The starting design was a nanobody set against a largely helical face of its target, the ECF-subfamily sigma-24 subunit of RNA polymerase from Actinomycetes.

Target sequence: MKPEAEAEYREFVSARLDQLGRFAFLLCRDWHRAEDAVQKGLVKLYLHWDKTTIKSPDAYVRQVIVNVVREEARRHWFKRERSSDRLPERHHPDPGEAGSERLTMLDALSRLPKRQRIAVVLRIWEDLSVEQTAEIMACSPGTVKSQTARGLQTLRGLLSETIPEEVTT

Starting nanobody: QVQLVESGGGLVQAGGSLRLSCGASGTTSRPLNAGWYRQASGKQRELVASIIGRGYELYADSVKGRFTISRDNAKNTVYLQMNSLKPEDTAVYYCKALFFSPGSAGDYWGQGTQVTVSS

Modelled complex:
Amino acid sequence: MKPEAEAEYREFVSARLDQLGRFAFLLCRDWHRAEDAVQKGLVKLYLHWDKTTIKSPDAYVRQVIVNVVREEARRHWFKRERSSDRLPERHHPDPGEAGSERLTMLDALSRLPKRQRIAVVLRIWEDLSVEQTAEIMACSPGTVKSQTARGLQTLRGLLSETIPEEVTT
Amino acid sequence: QVQLVESGGGLVQAGGSLRLSCGASGTTSRPLNAGWYRQASGKQRELVASIIGRGYELYADSVKGRFTISRDNAKNTVYLQMNSLKPEDTAVYYCKALFFSPGSAGDYWGQGTQVTVSS
């Protein structure tokens, strides 16, 4: 990679690393898994850093992160069948939690089906359009709308709250 | 270290209004979500309102239409506007926010502010 292209890549990464980390963490609720997914996304982006090949580096890296999180869930399922019981837990209390039994937002997100969780995070936290979300998820805009709506309805039920109607559009 | 500080509580007559504020210090990061919980004497702490993501608002049924959650990202502050207050709204109100930190993410609680609604 030429020095100018490498400098451009590094600038892209430094501007977005924190946001990508948050995005990945919201999807898998595990900092080590989130770091792994982001690192894999950035390595793939580096190897394909060619503006004529990648139209949207941000969408590309997010798509890789989503795919890694999906494959990680599949590997955890297969590992649980074939290996020791050291599987990551869906939730474990931090020492700093004051013994609260209330469902946190992270706990609620982790209880969503994977596709609904991805759709909700991209639409609600990342503020991506239906079309941008559909591209990242490799599904139709209609599927994005339905998965987002179902995810928000499930979150409402888990938190015992009403979600404003405009979030379903 | 992240600290949440609530303010704006006090004594108010039924039908009155109060505005609670929750300021965050020790970070320049925006919270991933923020919300208000309350705990009446002898009861469990319950969710009142939450603001998530790009500003999506969630409310407990008991306060919907009367309370409004909002935030000011520039001040890193979350507000709860409480209107048409009832004696049953009497409680200690706690701010809670989820912040991303190096190596983890964690929920932070404020120390609470008393709201007392007299009949």
């Amino acid at each position: 990679m030429k020095p100018e292209a490498e400098a451009e890549y590094r600038e892209f990464v430094s501007a977005r690393l924190d946001q990508l980390g948050r995005f990945a963490f919201l999807l898998c609720r595990d900092w080590h898994r989130a770091e792994d997914a982001v690192q894999k996304g950035l390595v793939k982006l580096y190897l394909h850093w060619d503006k004529t090949t990648i139209k949207s580096p941000d969408a590309y890296v997010r798509q890789v992160i989503v795919n890694v999180v999906r494959e990680e869930a599949r590997r955890h399922w297969f590992k649980r069948e074939r290996s020791s019981d050291r599987l990551p837990e869906r939730h474990h209390p931090d020492p700093g939690e004051a013994g609260s039994e209330r469902l946190t937002m992270l706990d609620a997100l982790s209880r969503l089906p994977k596709r609904q969780r991805i759709a909700v995070v991209l639409r609600i936290w990342e503020d991506l359009s239906v079309e941008q979300t559909a591209e990242i998820m490799a599904c139709s805009p209609g599927t994005v709308k339905s998965q987002t709506a179902r995810g928000l309805q499930t979150l409402r039920g888990l938190l015992s709250e009403t979600i404003p109607e405009e979030v379903t559009t | 270290q992240v600290q949440l500080v609530e303010s704006g509580g006090g004594l108010v007559q039924a039908g009155g209004s109060l505005r609670l504020s929750c300021g965050a210090s020790g970070t320049t990061s925006r919270p991933l979500n923020a919300g208000w919980y309350r705990q009446a004497s002898g009861k469990q702490r319950e969710l009142v309102a939450s603001i998530i993501g790009r500003g999506y608002e969630l409310y407990a049924d008991s306060v919907k239409g009367r309370f409004t959650i909002s935030r000011d990202n520039a001040k890193n502050t979350v507000y709860l506007q409480m209107n048409s207050l009832k004696p049953e709204d009497t409680a200690v109100y706690y701010c809670k926010a989820l912040f991303f930190s190096p190596g983890s993410a964690g929920d932070y609680w404020g120390q609470g502010t008393q709201v007392t609604v007299s009949s």

Numbering is sequential along each chain, without an antibody scheme. All structures and binding effects here were computed, and none was measured.

In CDR1, Leu32 lay against target Arg22 and made a backbone hydrogen bond to target Trp125, while Asn33 met target Met105. CDR2 covered target Met105, Ile124 and Trp125, and CDR3 reached target Phe25, Trp31 and Leu106. Framework Leu47 rested on target Leu159. Each candidate was made from the best design so far, the incumbent, and compared with it.

## Candidate 1

The mutations were Tyr56 to Phe, Leu58 to Gln, Phe100 to Lys and Gly103 to Ala. In CDR2, Tyr56 had touched target Ile124 and Leu58 had grazed target Leu159. In CDR3, Phe100 had covered target Gly21, Arg22, Phe25 and Trp31, with Gly103 just reaching that tryptophan.

Predicted binding was far weaker, and no reliable pose emerged. Lysine may have been ill suited to an aromatic patch beside an arginine.

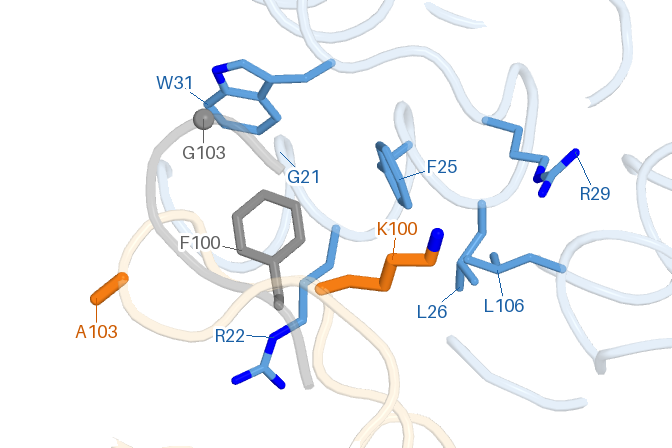
Phe100 to Lys and Gly103 to Ala are overlaid on the earlier pose near target Phe25 and Trp31, with old side chains gray, new ones orange and target residues blue. These views use one predicted model apiece and draw its polar contacts as dashes; the description keeps to bonds found in a majority of the models.

## Candidate 2

Arg30 to His changed a CDR1 residue that skimmed target Arg22, and Leu58 to Ala shortened the side chain near target Leu159. The calculation strongly disfavored the pair and left its placement uncertain. Such light contacts do little to explain the loss.

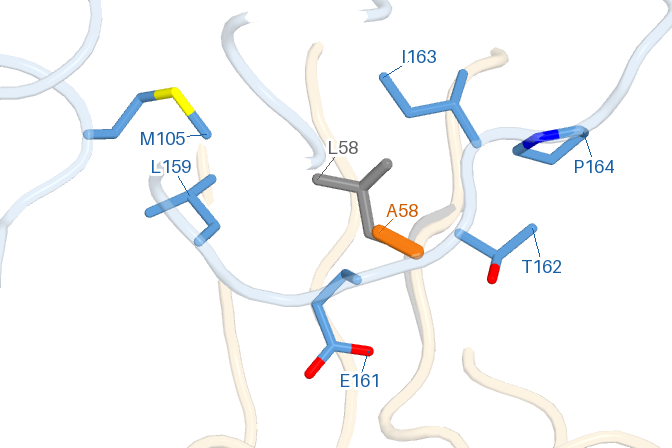
Leu58 to Ala is overlaid on the earlier pose near target Leu159.

## Candidate 3

Arg54 to Leu came with Ser104 to Thr. Arg54, in CDR2, had lain against target Asp127 and shared a backbone hydrogen bond with target Ile124. Ser104, in CDR3, had brushed target Trp31.

This candidate ranked worse, without a dependable pose. Leucine's shape may have fitted poorly beside the backbone pairing, though threonine could also be responsible.

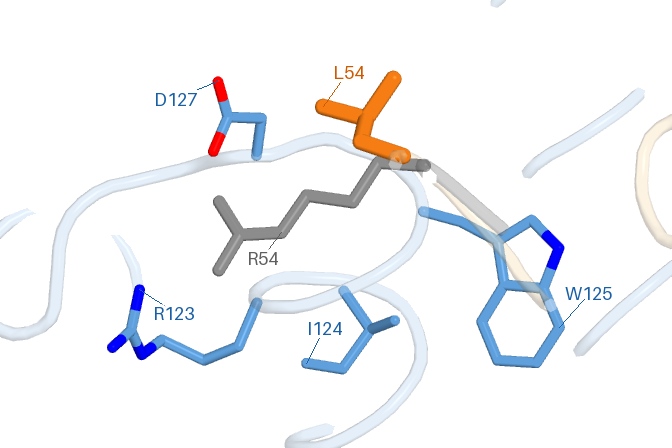
Arg54 to Leu appears beside target Ile124 and Asp127.

## Candidate 4

Asn33 to Asp, Ile52 to Leu, Arg54 to Trp and Leu58 to Ala were combined. Asn33 had met target Met105, and Ile52, in CDR2, had nestled against target Met105, Ile124 and Trp125. Arg54 had paired with target Ile124, and Leu58 had grazed target Leu159.

The result ranked far worse and could not be placed confidently. A charge beside methionine or a bulky ring at the backbone pairing might have been costly.

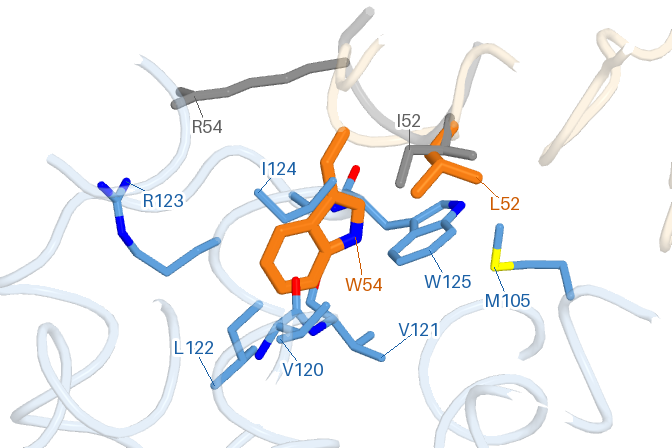
Arg54 to Trp and Ile52 to Leu are overlaid on the earlier pose near target Ile124 and Trp125.

## Candidate 5

Here the mutations were Ile52 to Val, Gly53 to Leu, Glu57 to Tyr and Leu98 to Lys. Ile52 had covered target Met105, Ile124 and Trp125, and Gly53 had skimmed the latter two. Glu57 had no lasting partner, while Leu98, in CDR3, had rested on target Leu106.

Predicted binding fell sharply, with no trustworthy pose. Crowding at the glycine and charge against a leucine are both plausible causes.

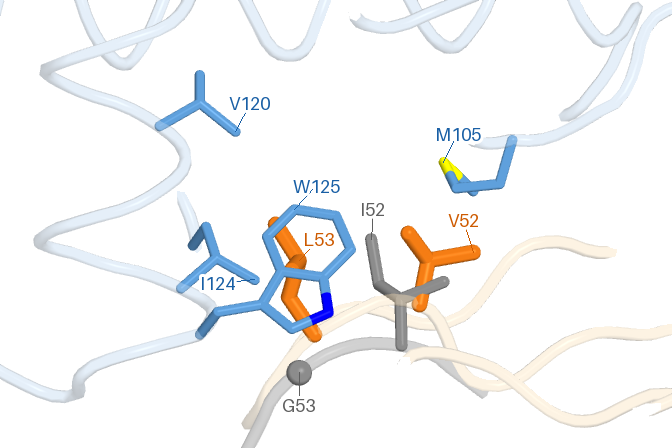
Ile52 to Val and Gly53 to Leu are overlaid on the earlier pose near target Ile124 and Trp125.

## Candidate 6

Arg54 to Val altered the residue at target Ile124 and Asp127, and Phe100 to Ala removed the ring from around target Phe25 and Trp31.

The calculation favored this pair, which became the incumbent. Val54 kept the backbone bond and the contact with target Asp127, and Ala100 still reached target Arg22 and Phe25. Binder Leu32 gained packing against target Leu26 and Trp125, and binder Pro102 against target Trp31. Smaller side chains may have let the loops settle closer.

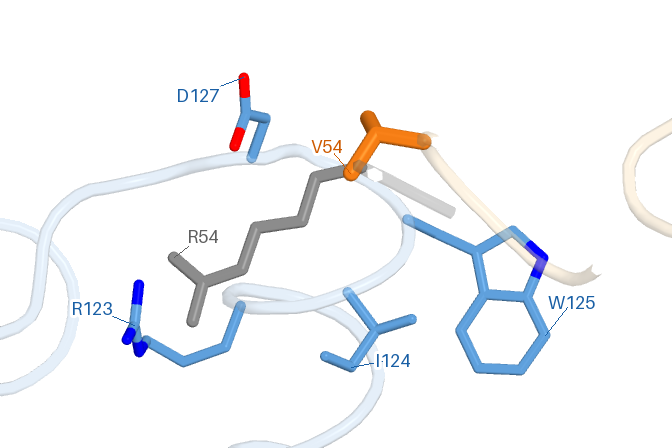
Arg54 to Val is shown with target Ile124 and Asp127.

## Candidate 7

Leu98 to Ile and Asp107 to Thr both fell in CDR3. Leu98 had contacted target Met105 and Leu106, and Asp107 had lightly touched target Thr104 and Met105. The candidate ranked far worse, its pose unresolved. Isoleucine is as hydrophobic as leucine, so any fault at 98 probably lay in shape.

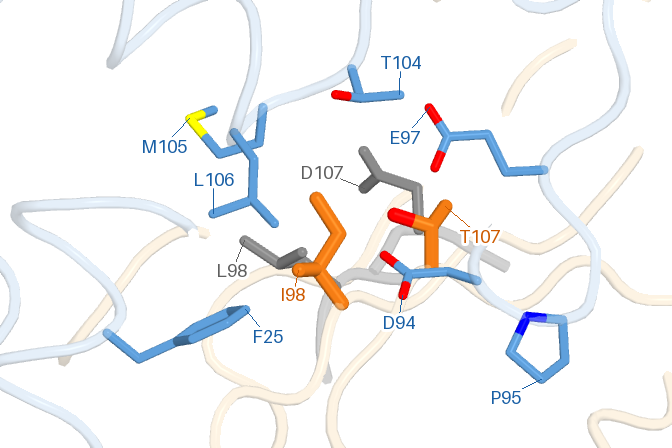
Asp107 to Thr and Leu98 to Ile appear near target Thr104, Met105 and Leu106.

## Candidate 8

Gly53 to Tyr put a ring where glycine had skimmed target Ile124 and Trp125. Asp107 to Phe put another at the edge of target Thr104 and Met105. Predicted binding was much weaker, with no convincing placement. As with leucine earlier, position 53 may have lacked room.

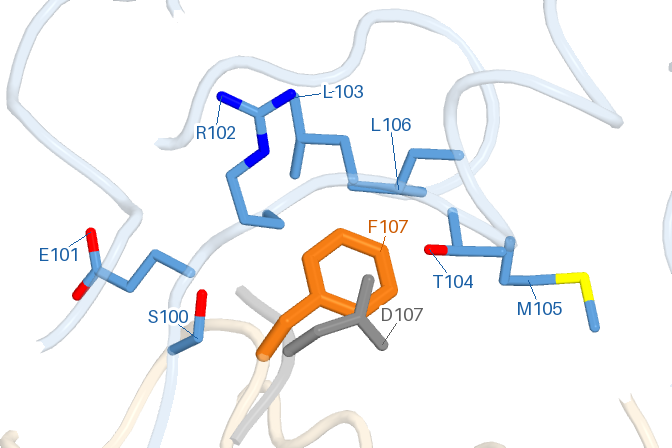
Asp107 to Phe is overlaid on the earlier pose near target Thr104 and Met105.

## Candidate 9

Ala34 to Met changed a CDR1 residue with no steady partner. Leu58 to Ile changed one that by now leaned on target Arg156.

The pair ranked better and was carried forward. Met34 made no lasting contact and Ile58 kept the same partner, but the pose shifted, bringing binder Leu32 onto target Phe25 and binder Ala105 onto target Trp31. The benefit was perhaps indirect.

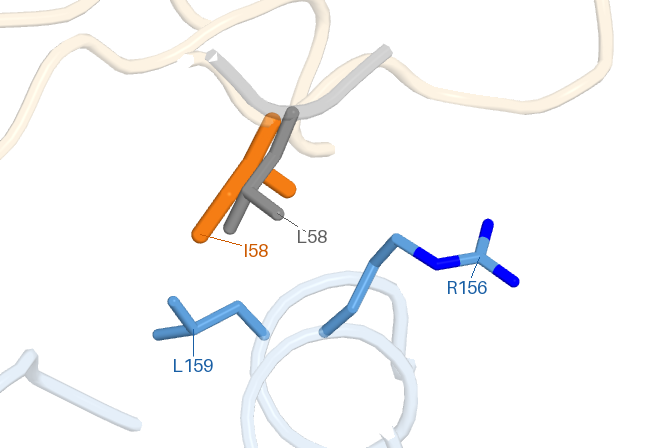
Leu58 to Ile is drawn with target Arg156 and Leu159.

## Candidate 10

This candidate carried Arg30 to Tyr, Phe99 to Trp, Ser101 to Asn and Asp107 to Glu. Arg30 had made a backbone hydrogen bond to target Arg22 despite their like charges. In CDR3, Phe99 had grazed target Phe25, Ser101 had grazed target Trp31, and Asp107 had rested on target Thr104.

The calculation heavily disfavored the set and gave no firm pose. Enlarging several CDR3 residues may have disturbed the loop.

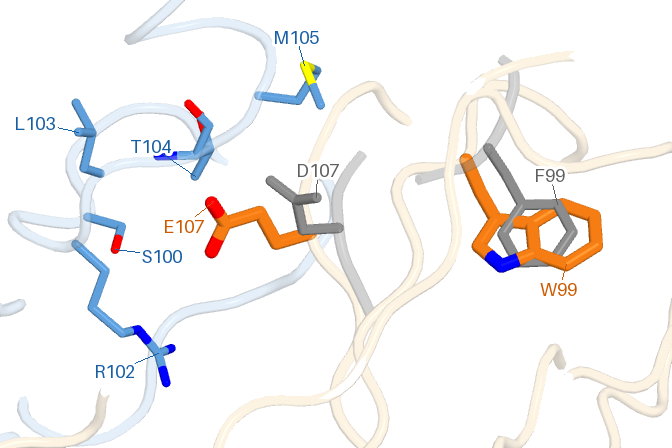
Asp107 to Glu and Phe99 to Trp are overlaid on the earlier pose near target Thr104 and Met105.

## Candidate 11

Leu32 to Tyr, Tyr56 to Ile, Tyr59 to Asn and Leu98 to Tyr came together. Leu32 had fitted among target Arg22, Phe25, Leu26 and Trp125, and Leu98 against target Met105 and Leu106. Tyr56 had touched target Leu152, and Tyr59 had no regular partner.

It ranked far worse, with no credible pose. Tyrosines may have overfilled the two leucine sites.

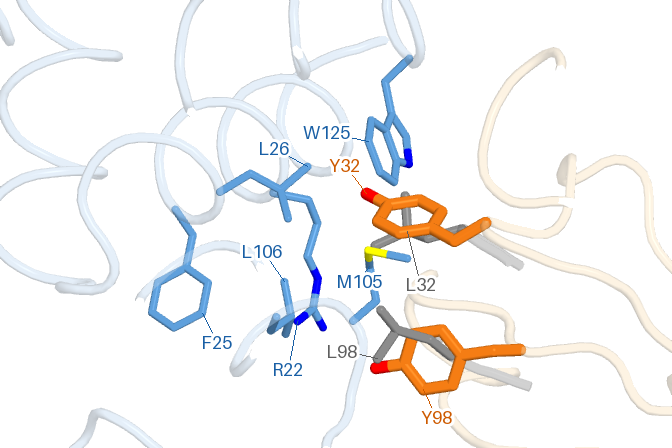
Leu32 to Tyr and Leu98 to Tyr are shown among target Phe25, Leu26, Leu106 and Trp125.

## Candidate 12

Ile52 to Arg replaced the residue against target Met105, Ile124 and Trp125, while Tyr59 to Thr changed one with no steady contact. Predicted binding weakened greatly and the pose was uncertain. Burying a positive charge in that hydrophobic patch is the likelier cause.

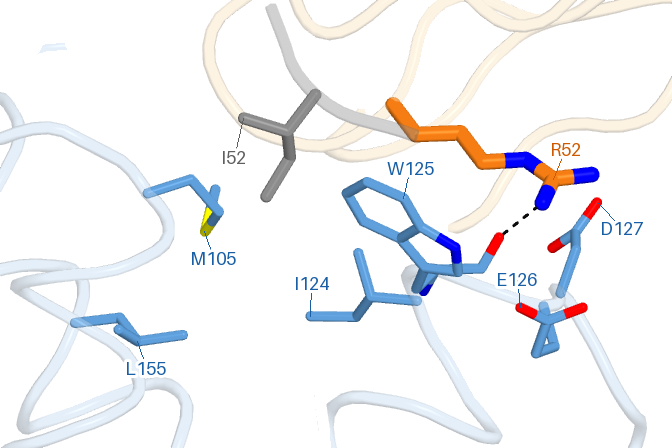
Ile52 to Arg appears among target Met105, Ile124 and Trp125.

## Candidate 13

Ala100 to Tyr and Ala105 to Val enlarged two CDR3 residues. Both had touched target Phe25 and Trp31, and Ala100 also target Arg22.

Predicted binding was stronger, making this the incumbent. Both positions kept their partners, Tyr100 added a hydrogen bond to the backbone of target Arg22, and Val105 reached target Leu106. The pose shifted, costing binder Arg30 its backbone bond, binder Leu32 its contact with target Phe25, and binder Pro102 its packing on target Trp31. Fuller coverage of the patch apparently outweighed those losses.

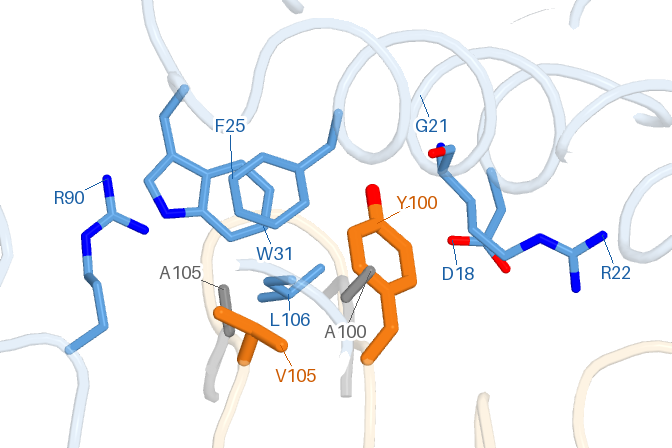
Ala100 to Tyr and Ala105 to Val are drawn with target Arg22, Phe25, Trp31 and Leu106.

## Candidate 14

Arg30 to Glu reversed the charge near target Arg22, and Ile52 to Tyr set a ring against target Met105, Ile124 and Trp125. The pair ranked far worse and found no reliable pose. The reversal should have relieved repulsion, so the ring may have lacked space with its neighbors as they stood.

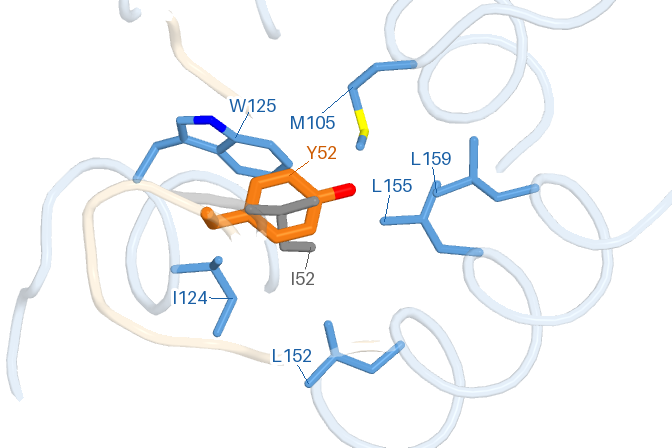
Ile52 to Tyr is overlaid on the earlier pose near target Met105, Ile124 and Trp125.

## Candidate 15

The mutations were Val54 to Pro, Tyr56 to Ala, Ile58 to Leu and Tyr100 to Pro. Val54 had paired with the backbone of target Ile124, Tyr56 had touched target Ile124 and Leu152, and Ile58 had met target Arg156. Tyr100 had spanned target Arg22, Phe25 and Trp31.

The calculation strongly disfavored the set, leaving its placement in doubt. Proline lacks an amide hydrogen and restricts the backbone, which may have upset both loops.

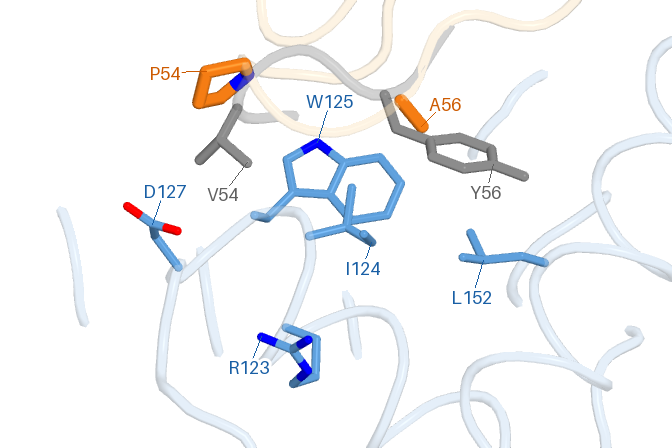
Val54 to Pro and Tyr56 to Ala are overlaid on the earlier pose near target Ile124 and Leu152.

## Candidate 16

Gly55 to Ser and Tyr56 to Phe joined Tyr100 to Met and Pro102 to Arg. Gly55 had no steady partner, and Tyr56 had contacted target Ile124 and Leu152. Tyr100 had hydrogen-bonded to target Arg22, and Pro102 had brushed target Asp18 and Trp31.

Predicted binding was weaker. Phe56 added target Arg156 and Met100 kept the packing without the hydrogen bond, while Ser55 and Arg102 found no lasting partners. As the pose moved, binder Leu47 left target Leu159 and Ser160, and binder Ile52 left target Ile124. These losses may together explain the decline.

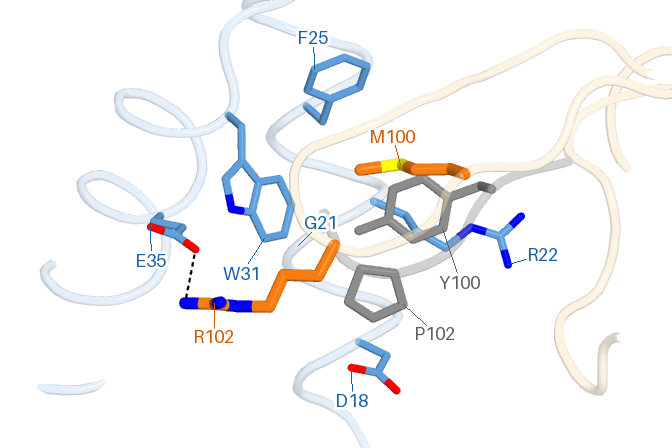
Tyr100 to Met and Pro102 to Arg appear near target Asp18, Arg22, Phe25 and Trp31.

## Candidate 17

Arg30 to Glu and Ile52 to Tyr returned, now with Gly55 to Ser and Tyr56 to Leu. Arg30 had sat near target Arg22, Ile52 on target Met105, Ile124 and Trp125, and Tyr56 on target Ile124 and Leu152. Gly55 had no regular contact.

The combination ranked better and became the incumbent. Glu30 formed a salt bridge and a backbone hydrogen bond with target Arg22. Tyr52 hydrogen-bonded to target Glu101 and lay against target Met105, Trp125 and Leu159. Ser55 grazed target Ile124, and Leu56 met target Leu152, Leu155 and Arg156. In the shifted pose, binder Ile58 gained target Leu159 as binder Leu47 lost it and target Ser160.

Only Ser55 and Leu56 distinguished this from candidate 14, so one or both reversed the outcome, perhaps by making room for Tyr52.

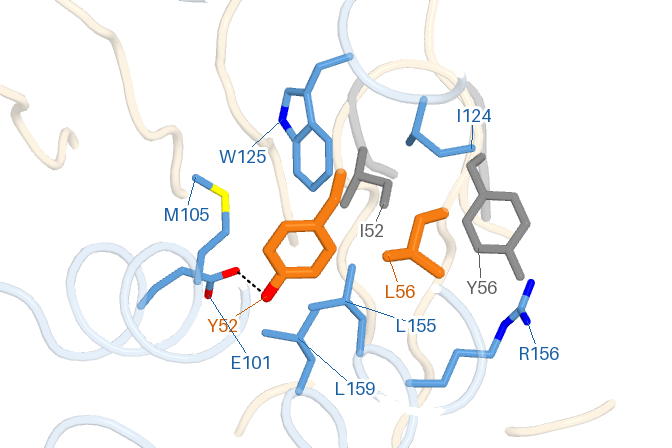
Ile52 to Tyr and Tyr56 to Leu are shown with target Glu101, Met105, Trp125, Leu155 and Arg156.

## What the predictions favor

Candidate 17 was the best design overall. It ranked far better than the start, and its interface was predicted with confidence.

Final nanobody: QVQLVESGGGLVQAGGSLRLSCGASGTTSEPLNMGWYRQASGKQRELVASIYGVSLEIYADSVKGRFTISRDNAKNTVYLQMNSLKPEDTAVYYCKALFYSPGSVGDYWGQGTQVTVSS

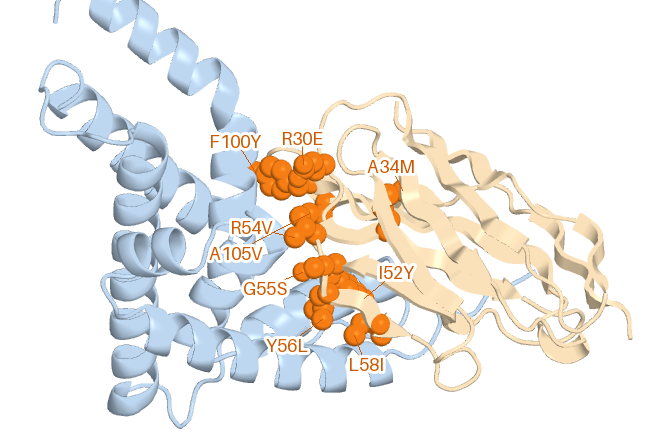
The whole final complex is shown with the target pale blue, the binder pale orange and side chains that differ from the start as orange spheres.

Around target Arg22, Phe25, Leu26 and Trp31, the predictions favor an acid at binder position 30, leucine at 32, tyrosine at 100 and a compact hydrophobe at 105. Target Glu101 is served by hydrogen-bond donors, here binder Asn33, Tyr37, Ser50 and Tyr52. In CDR2, valine at 54 preserves the backbone pairing with target Ile124, while Leu56 and Ile58 cover the target helix from Leu152 to Leu159. Tyr52 was favored only alongside Ser55 and Leu56.

Every candidate changed several residues, so the warnings are inferences. The predictions argue against positive charge at binder positions 52, 98 and 100, bulk at 32 and 53, proline at 54 or 100, and replacing Leu98 or Asp107. They favor closely fitted hydrophobic side chains, with polar groups placed where the target offers a partner.